# Nanobody variants against DNA polymerase III subunit epsilon

Target, DNA polymerase III subunit epsilon from Bacillaceae (possibly a single domain): MFTVLDFETTGLDYNKEQVIEIAAKRLNDKLEVVDSFYTMVALNEGKTLTPFISELTGITAKDLKRGMPEGEAMELLKRFIGDSIVVAQFASFDLSFLSKVLKPKKYICTRSLSRLINPTEKAGLADLVERYGVKLDGHHRAMNDVDATIEVFKIMKDIADERELEYMNVIVDSSERPLRYLPLYVNVVFM

Starting nanobody: EVQLVESGGGLVQPGGSLRLSCAASGFTFSKYNMSWVRQAPGKGLEWVATIYSLNNYTDYVDSVKGRFTISRDNAKKSLYLQMNSLRAEDTAVYYCAAHKDYYADDGGDYDYRGQGTLVTVSS

Folding the sequences together gives this model.
């Protein structure tokens, strides 16, 4: 069982910022979608949404007024994930925010998976959907990003399994900009 | 041919100030996020600051907040770093770097990086 997860946040630093949109889909071992989770997350007291983030995501402070409190949303997400393998396009980022309630022992980073398969190619979600002919509408909206991530994950998992690559808990890092968060049991690979 | 050329480095006493410049050519400067990264002697690269093309939003590593100011001039295709209240630990080679994605750590790699300019903070 896998859970493909994406957050939209007020910023990059999990120590200073909060989640504002959560999307997740559960996949069975045949990689079929069997459940989904979606919520907007209300701004915590005293927290603001910058014009930069609002322009990037298309999410407004008005949208967030109807959102679920962050603590409740994250606890529901924890129950939704259970013991499944967490899959995310940029796992270090999403796992940093998830770490407030859950530190998964098993995860897959699709960006890193792509770097293992094609070390010299760009691995951003927009690059991956173009390379593999996958639909991506409304990038930087959590559910659209989850749907695209699922499709690229299926394709890249088949390639990696055929080549017998080890990708579980692998995060490809760059010496030029260190990761903000190192997940539990990570194998960091530099390329 | 893309070029990023840093200047403005030098020797300065603790508490002093320097302004670094980076002249860019060979790409559409206004569409790129721009960063300063530094490498202290015997250490790895450390990200210092980024100014994003979207809304000129800025972000800084905690150790330089309140002392350093990143800015850009799209008409001059130039990036700047105003460094105030310099400390010995700021001694490093400073590099100008360019990247397109908001999550610059979405590859961890910069698209382009300059040759660097040396800043030495010493009494």

The site on the target includes a helical stretch bearing Pro51, Phe52, Glu55 and Leu56, the hydrophobic residues Leu12, Phe90 and Phe93, and charged residues such as Arg111, Arg115, Glu176, Arg177 and Arg180. All structures and outcomes here are computed, and none comes from a binding experiment.

Numbering runs sequentially along each chain and follows no antibody scheme. Residues belong to the nanobody unless marked as the target's. Each variant is compared with its parent, the best design up to that point.

## 1. T50W

Problem: What does T50W do in CDR2?

Solution: Predicted affinity falls. Thr50 only grazes target Arg177, and with tryptophan the complex cannot be placed reliably. The large ring may lack room, though there are no dependable contacts to confirm this.

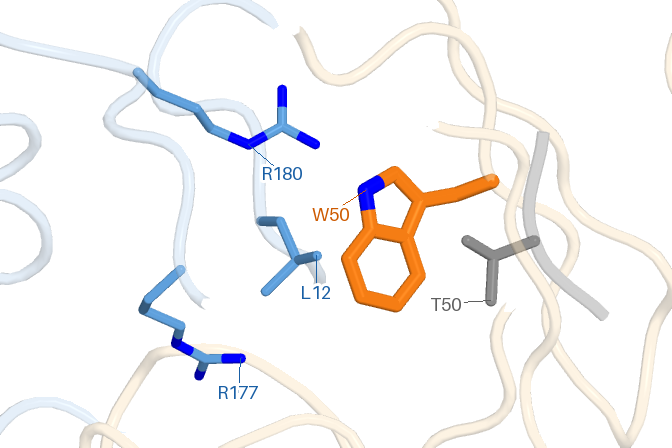
T50W with target Leu12, Arg177 and Arg180, showing the old side chain in gray, the new one in orange and target residues in blue. Throughout, dashed lines are the polar contacts of just the one model drawn; the discussion ignores those that don't recur across predictions.

## 2. Y57V+Y110L

Problem: How does Y57V+Y110L, spanning CDR2 and CDR3, fare?

Solution: The pair lowers predicted affinity. Tyr57 rests against target Phe52, while Tyr110 lies against target Glu176 and Arg177 and makes a backbone hydrogen bond to the glutamate. The variant has no trustworthy binding geometry. Lost aromatic surface may be responsible, but neither substitution can be singled out.

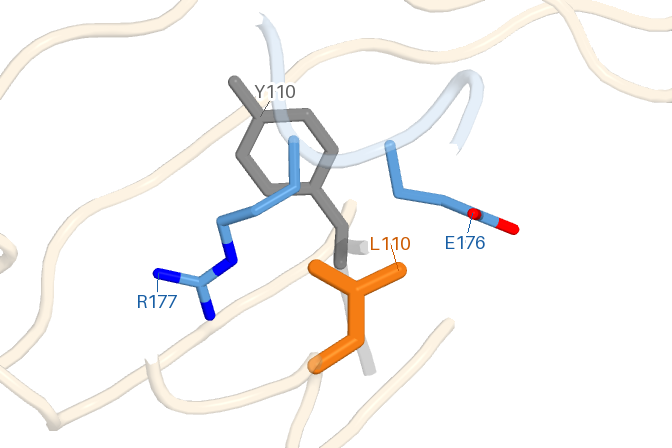
Y110L with target Glu176 and Arg177.

## 3. T50Y+N55K

Problem: What follows from T50Y+N55K, both in CDR2?

Solution: Predicted affinity drops. The substitutions enlarge Thr50, at the fringe of target Arg177, and replace Asn55, which hydrogen-bonds to target Glu55. Lysine could in principle pair with that glutamate, but the modelled complex is too uncertain to show this or to reveal which change hurts.

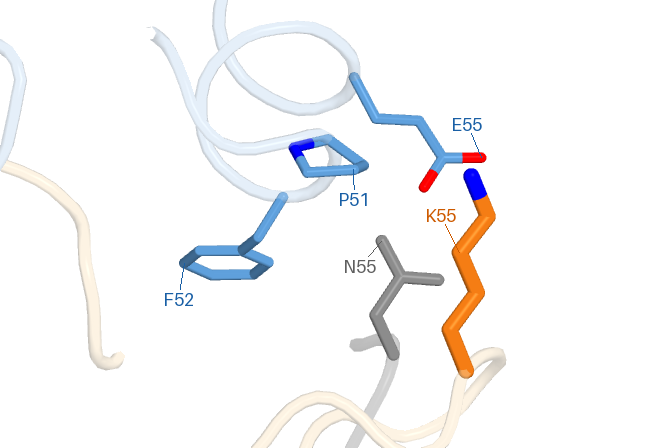
N55K with target Pro51, Phe52 and Glu55.

## 4. Y110F

Problem: What happens when Y110F removes a hydroxyl from CDR3?

Solution: Predicted affinity holds about level, and the starting design remains the parent. Phe110 still meets target Glu176 but loses the backbone hydrogen bond and the contact with target Arg177. Changes elsewhere may balance out: Tyr103 reaches target Phe52, for example, while Asp62 loses its salt bridge to target Lys16.

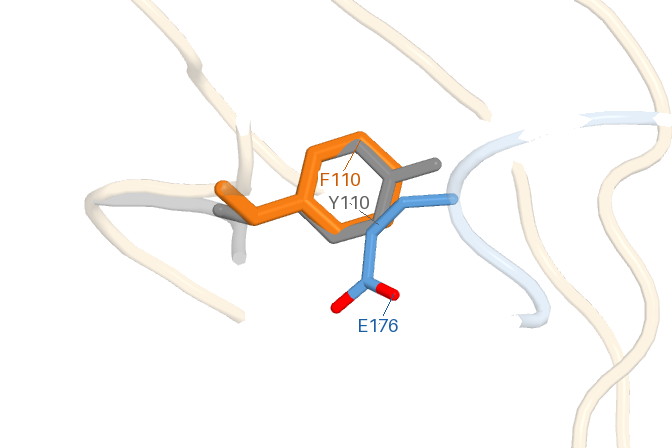
Y110F with target Glu176, the old binder overlaid on the new pose.

## 5. D106L

Problem: How does the design respond to D106L in CDR3?

Solution: Predicted affinity rises sharply, and this variant becomes the parent. Asp106 makes a backbone hydrogen bond to target Arg111, whereas Leu106 nestles against target Leu12, Phe90, Phe93 and Arg180. This largely nonpolar patch probably suits leucine better than a carboxylate, which is costly to remove from water. The nanobody also shifts, so that framework Leu45 gains a main-chain hydrogen bond with target Glu176 and Asp101 escapes the like charge of target Asp127.

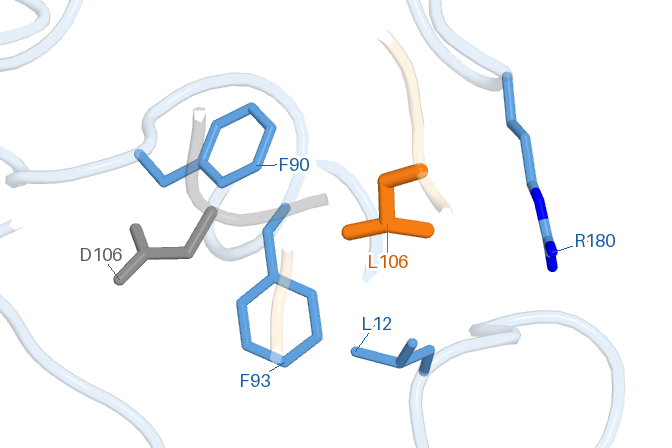
D106L with target Leu12, Phe90, Phe93 and Arg180, the old binder overlaid on the new pose.

## 6. L106H

Problem: What does L106H do at the same position?

Solution: It brings a fall in predicted affinity. His106 still touches target Leu12 and Arg180, even hydrogen-bonding to the arginine, but gives up target Phe90 and Phe93. A polar ring seems less suited to this patch than an aliphatic side chain.

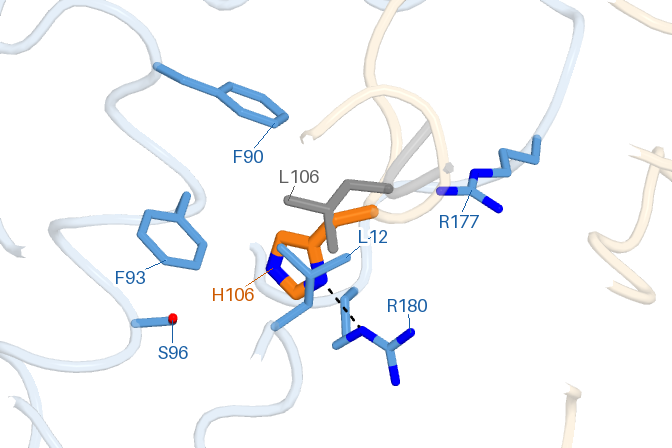
L106H with target Leu12, Phe90, Phe93, Ser96, Arg177 and Arg180.

## 7. D105P

Problem: What is the effect of D105P, next door in CDR3?

Solution: Predicted affinity rises, and the substitution is carried forward. Asp105 only brushes target Arg177 and Arg180, while Pro105 sits against target Leu12. Proline trades a little-used charge for nonpolar surface, and by restricting the backbone it may also steady the loop.

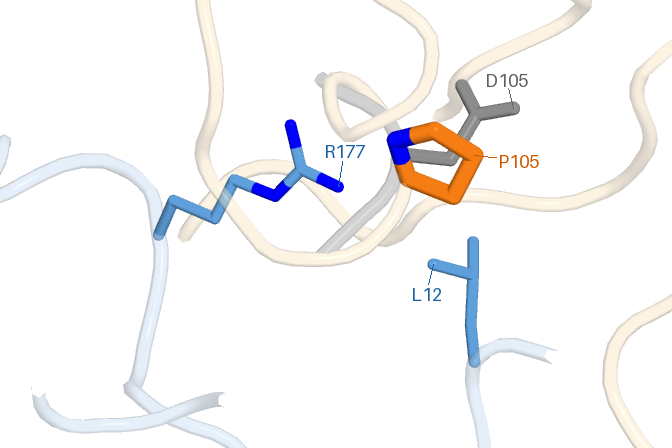
D105P with target Leu12 and Arg177.

## 8. P105E

Problem: How does P105E compare with the new parent?

Solution: Predicted affinity falls steeply. Glu105 keeps the contact with target Leu12 and adds a backbone hydrogen bond to target Arg177, so contacts alone do not explain the loss. Both acidic residues rank below proline here, suggesting that rigidity or the absence of negative charge matters.

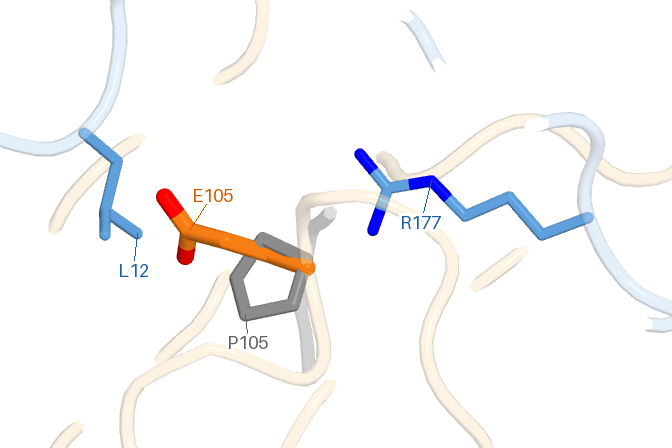
P105E with target Leu12 and Arg177.

## 9. L54N

Problem: What comes of L54N in CDR2?

Solution: The variant has lower predicted affinity. Leu54 covers target Phe52, Glu55 and Leu56, and Asn54 retains only the first two. Asparagine is close to leucine in size, but its polar amide is probably a poorer match for this mostly hydrophobic helix face.

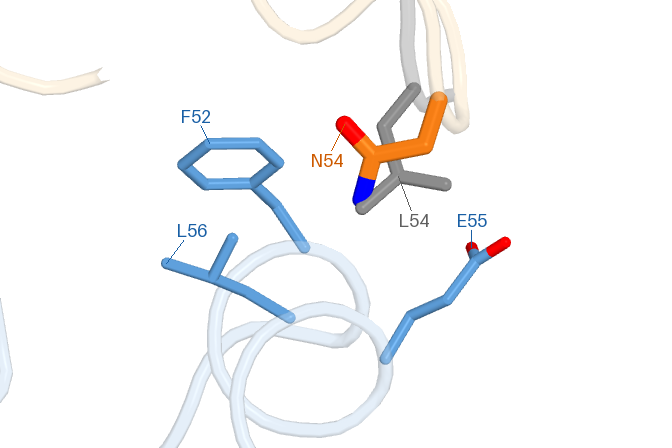
L54N with target Phe52, Glu55 and Leu56.

## 10. P105V+D109I

Problem: Where does P105V+D109I, within CDR3, leave the design?

Solution: There is a large fall in predicted affinity. Asp109 forms salt bridges with target Arg111 and Arg115 and hydrogen bonds to the backbone of target Ala123 and Gly124. Ile109 makes none of these, Val105 scarcely reaches target Leu12, and the nanobody shifts, breaking the salt bridge from Asp111 to target Lys122. The lost polar network is a plausible cause, but removing proline may contribute too.

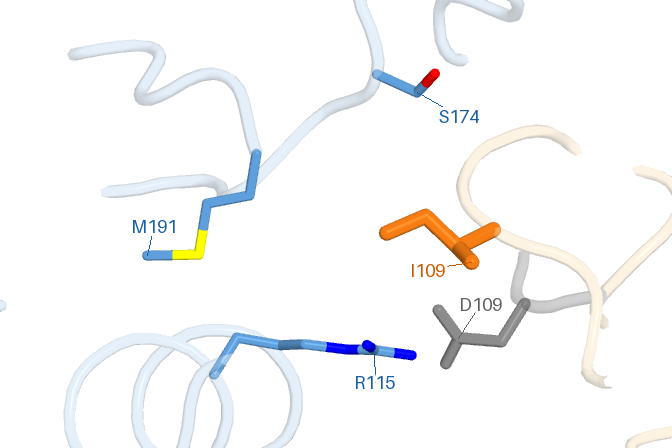
D109I with target Arg115, Ser174 and Met191, the old binder overlaid on the new pose.

## 11. L54W

Problem: What happens when L54W puts an aromatic ring into CDR2?

Solution: Predicted affinity drops sharply. Trp54 touches target Phe52 and Glu55 and hydrogen-bonds to the latter, but misses target Leu56. Tyr102 also parts from target His140. Since asparagine loses the same helix contact, leucine's branched, nonpolar shape appears to count for more than size or hydrogen bonding.

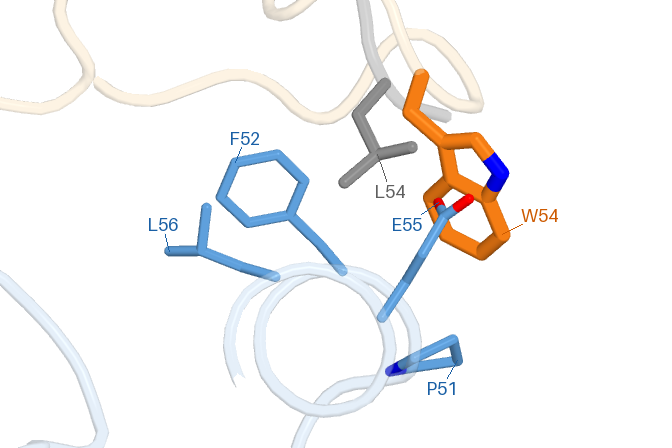
L54W with target Pro51, Phe52, Glu55 and Leu56.

## 12. Y57F

Problem: How does Y57F in CDR2 fare?

Solution: Predicted affinity is essentially unchanged, and the parent keeps tyrosine. Either ring lies against target Phe52, so the hydroxyl seems to add little.

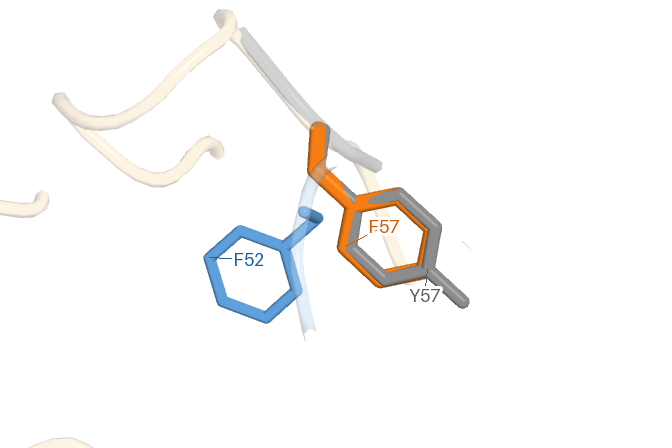
Y57F with target Phe52.

## 13. Y110W

Problem: What does Y110W do in CDR3?

Solution: It leaves predicted affinity about the same and is not retained. In this parent, Tyr110 both leans on and hydrogen-bonds to target Arg177, and Trp110 keeps only the packing. Together with Y110F, this suggests that different aromatic rings serve similarly here.

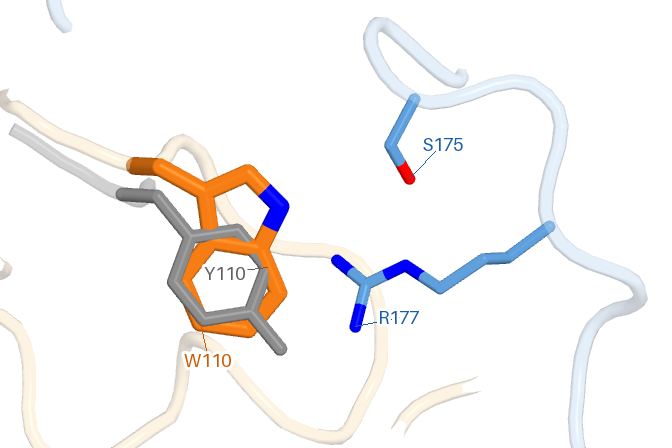
Y110W with target Ser175 and Arg177.

## 14. D101E

Problem: What follows when D101E lengthens a CDR3 side chain?

Solution: Predicted affinity hardly moves, so Asp101 stays. Both acids form a salt bridge with target Arg111, whose flexible side chain can probably accommodate the extra methylene.

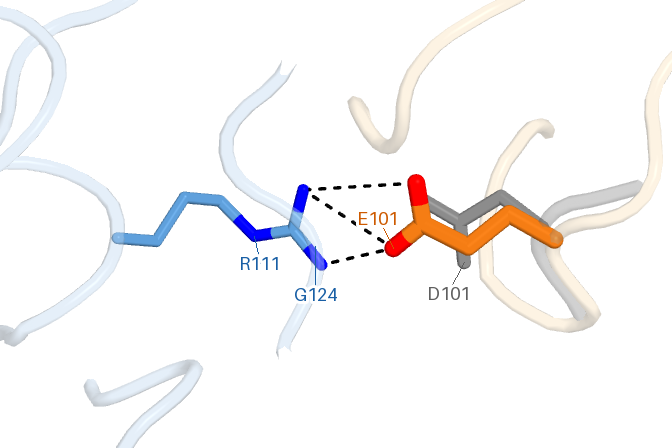
D101E with target Arg111 and Gly124.

## 15. Y52G+Y57W

Problem: What is the result of Y52G+Y57W in CDR2?

Solution: Predicted affinity falls a long way. Both tyrosines press against target Phe52. Trp57 still does, but Gly52 has no lasting contact, and Leu54 slips off target Leu56. Removing the Tyr52 ring may loosen the grip on this helix, although its effect cannot be separated from that of the tryptophan.

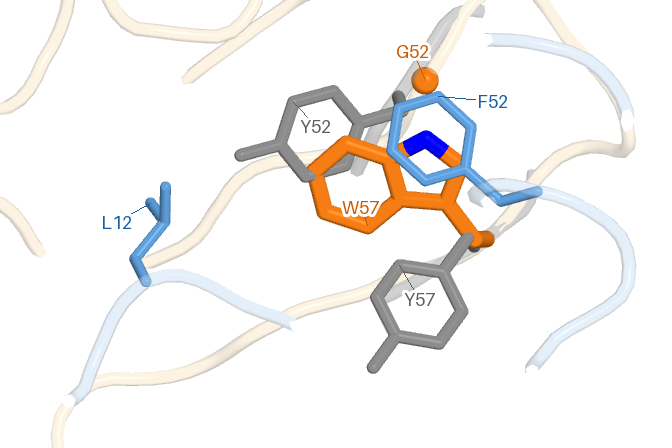
Y52G+Y57W with target Leu12 and Phe52.

## 16. N55L+L106V

Problem: How does N55L+L106V, spanning CDR2 and CDR3, compare with the parent?

Solution: Predicted affinity rises, and both substitutions enter the parent. Leu55 exchanges the hydrogen bond to target Glu55 for packing against target Pro51. The shorter Val106 keeps target Leu12 and Arg180 but no longer reaches target Phe90 or Phe93. The new nonpolar contact may outweigh those losses, but neither substitution is tested alone.

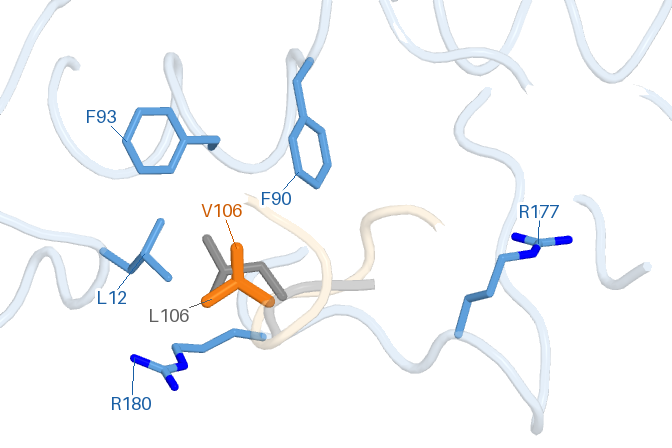
L106V with target Leu12, Phe90, Phe93, Arg177 and Arg180.

## 17. Y103K+V106G

Problem: What comes of Y103K+V106G in CDR3?

Solution: Predicted affinity falls heavily. Tyr103 lies across target Leu12, Phe90 and Phe93, whereas Lys103 forms a salt bridge with target Asp6. Gly106 loses valine's contacts with target Leu12 and Arg180. The new ion pair apparently cannot repay the loss of packing at two positions, though each one's share is unknown.

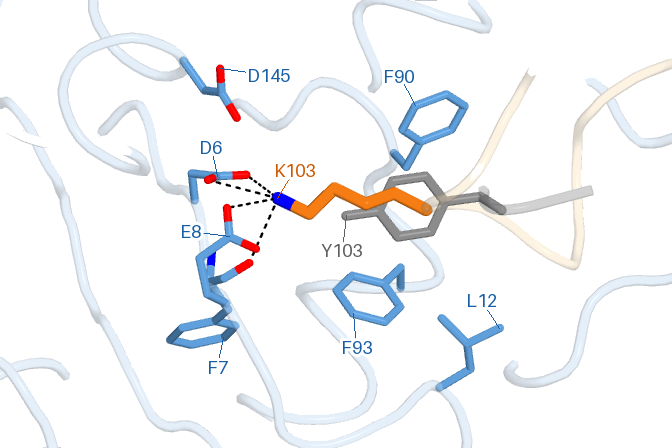
Y103K with target Asp6, Phe7, Glu8, Leu12, Phe90, Phe93 and Asp145.

## The best design and what the target favors

The best design comes from variant 16. It differs from the start by N55L+D105P+D106V, has far higher predicted affinity, and its interface is modelled with confidence.

Final nanobody: EVQLVESGGGLVQPGGSLRLSCAASGFTFSKYNMSWVRQAPGKGLEWVATIYSLLNYTDYVDSVKGRFTISRDNAKKSLYLQMNSLRAEDTAVYYCAAHKDYYAPVGGDYDYRGQGTLVTVSS

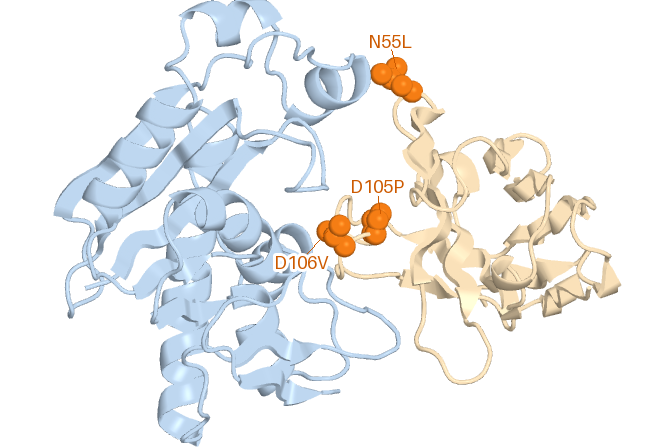
The whole final complex, with the target in pale blue, the nanobody in pale orange and side chains that differ from the start as orange spheres.

The predictions favor a CDR3 that covers target Leu12, Phe90 and Phe93 with nonpolar surface, supplied by Tyr102, Tyr103, Pro105 and an aliphatic residue, leucine or valine, at 106. In CDR2 they favor Leu54 and aromatic rings at 52 and 57 around target Phe52, with Leu55 against target Pro51. The evidence for positions 52, 55 and 103 comes only from paired substitutions, and that for 102 only from contacts.

Around these patches, the modelled interface pairs opposite charges: Asp101 and Asp109 with target Arg111, Asp109 also with target Arg115, Asp111 with target Lys122, and framework Asp62 and Arg113 with target Lys16 and Glu176 respectively. Phenylalanine at 57, glutamate at 101 and other aromatics at 110 make little predicted difference.

The predictions disfavor acids at 105, aspartate or histidine at 106, asparagine or tryptophan at 54, and tryptophan at 50. Paired substitutions also caution against removing Tyr52, Tyr103 or Asp109. On this target, a new hydrogen bond or salt bridge is not expected to make up for lost hydrophobic fit.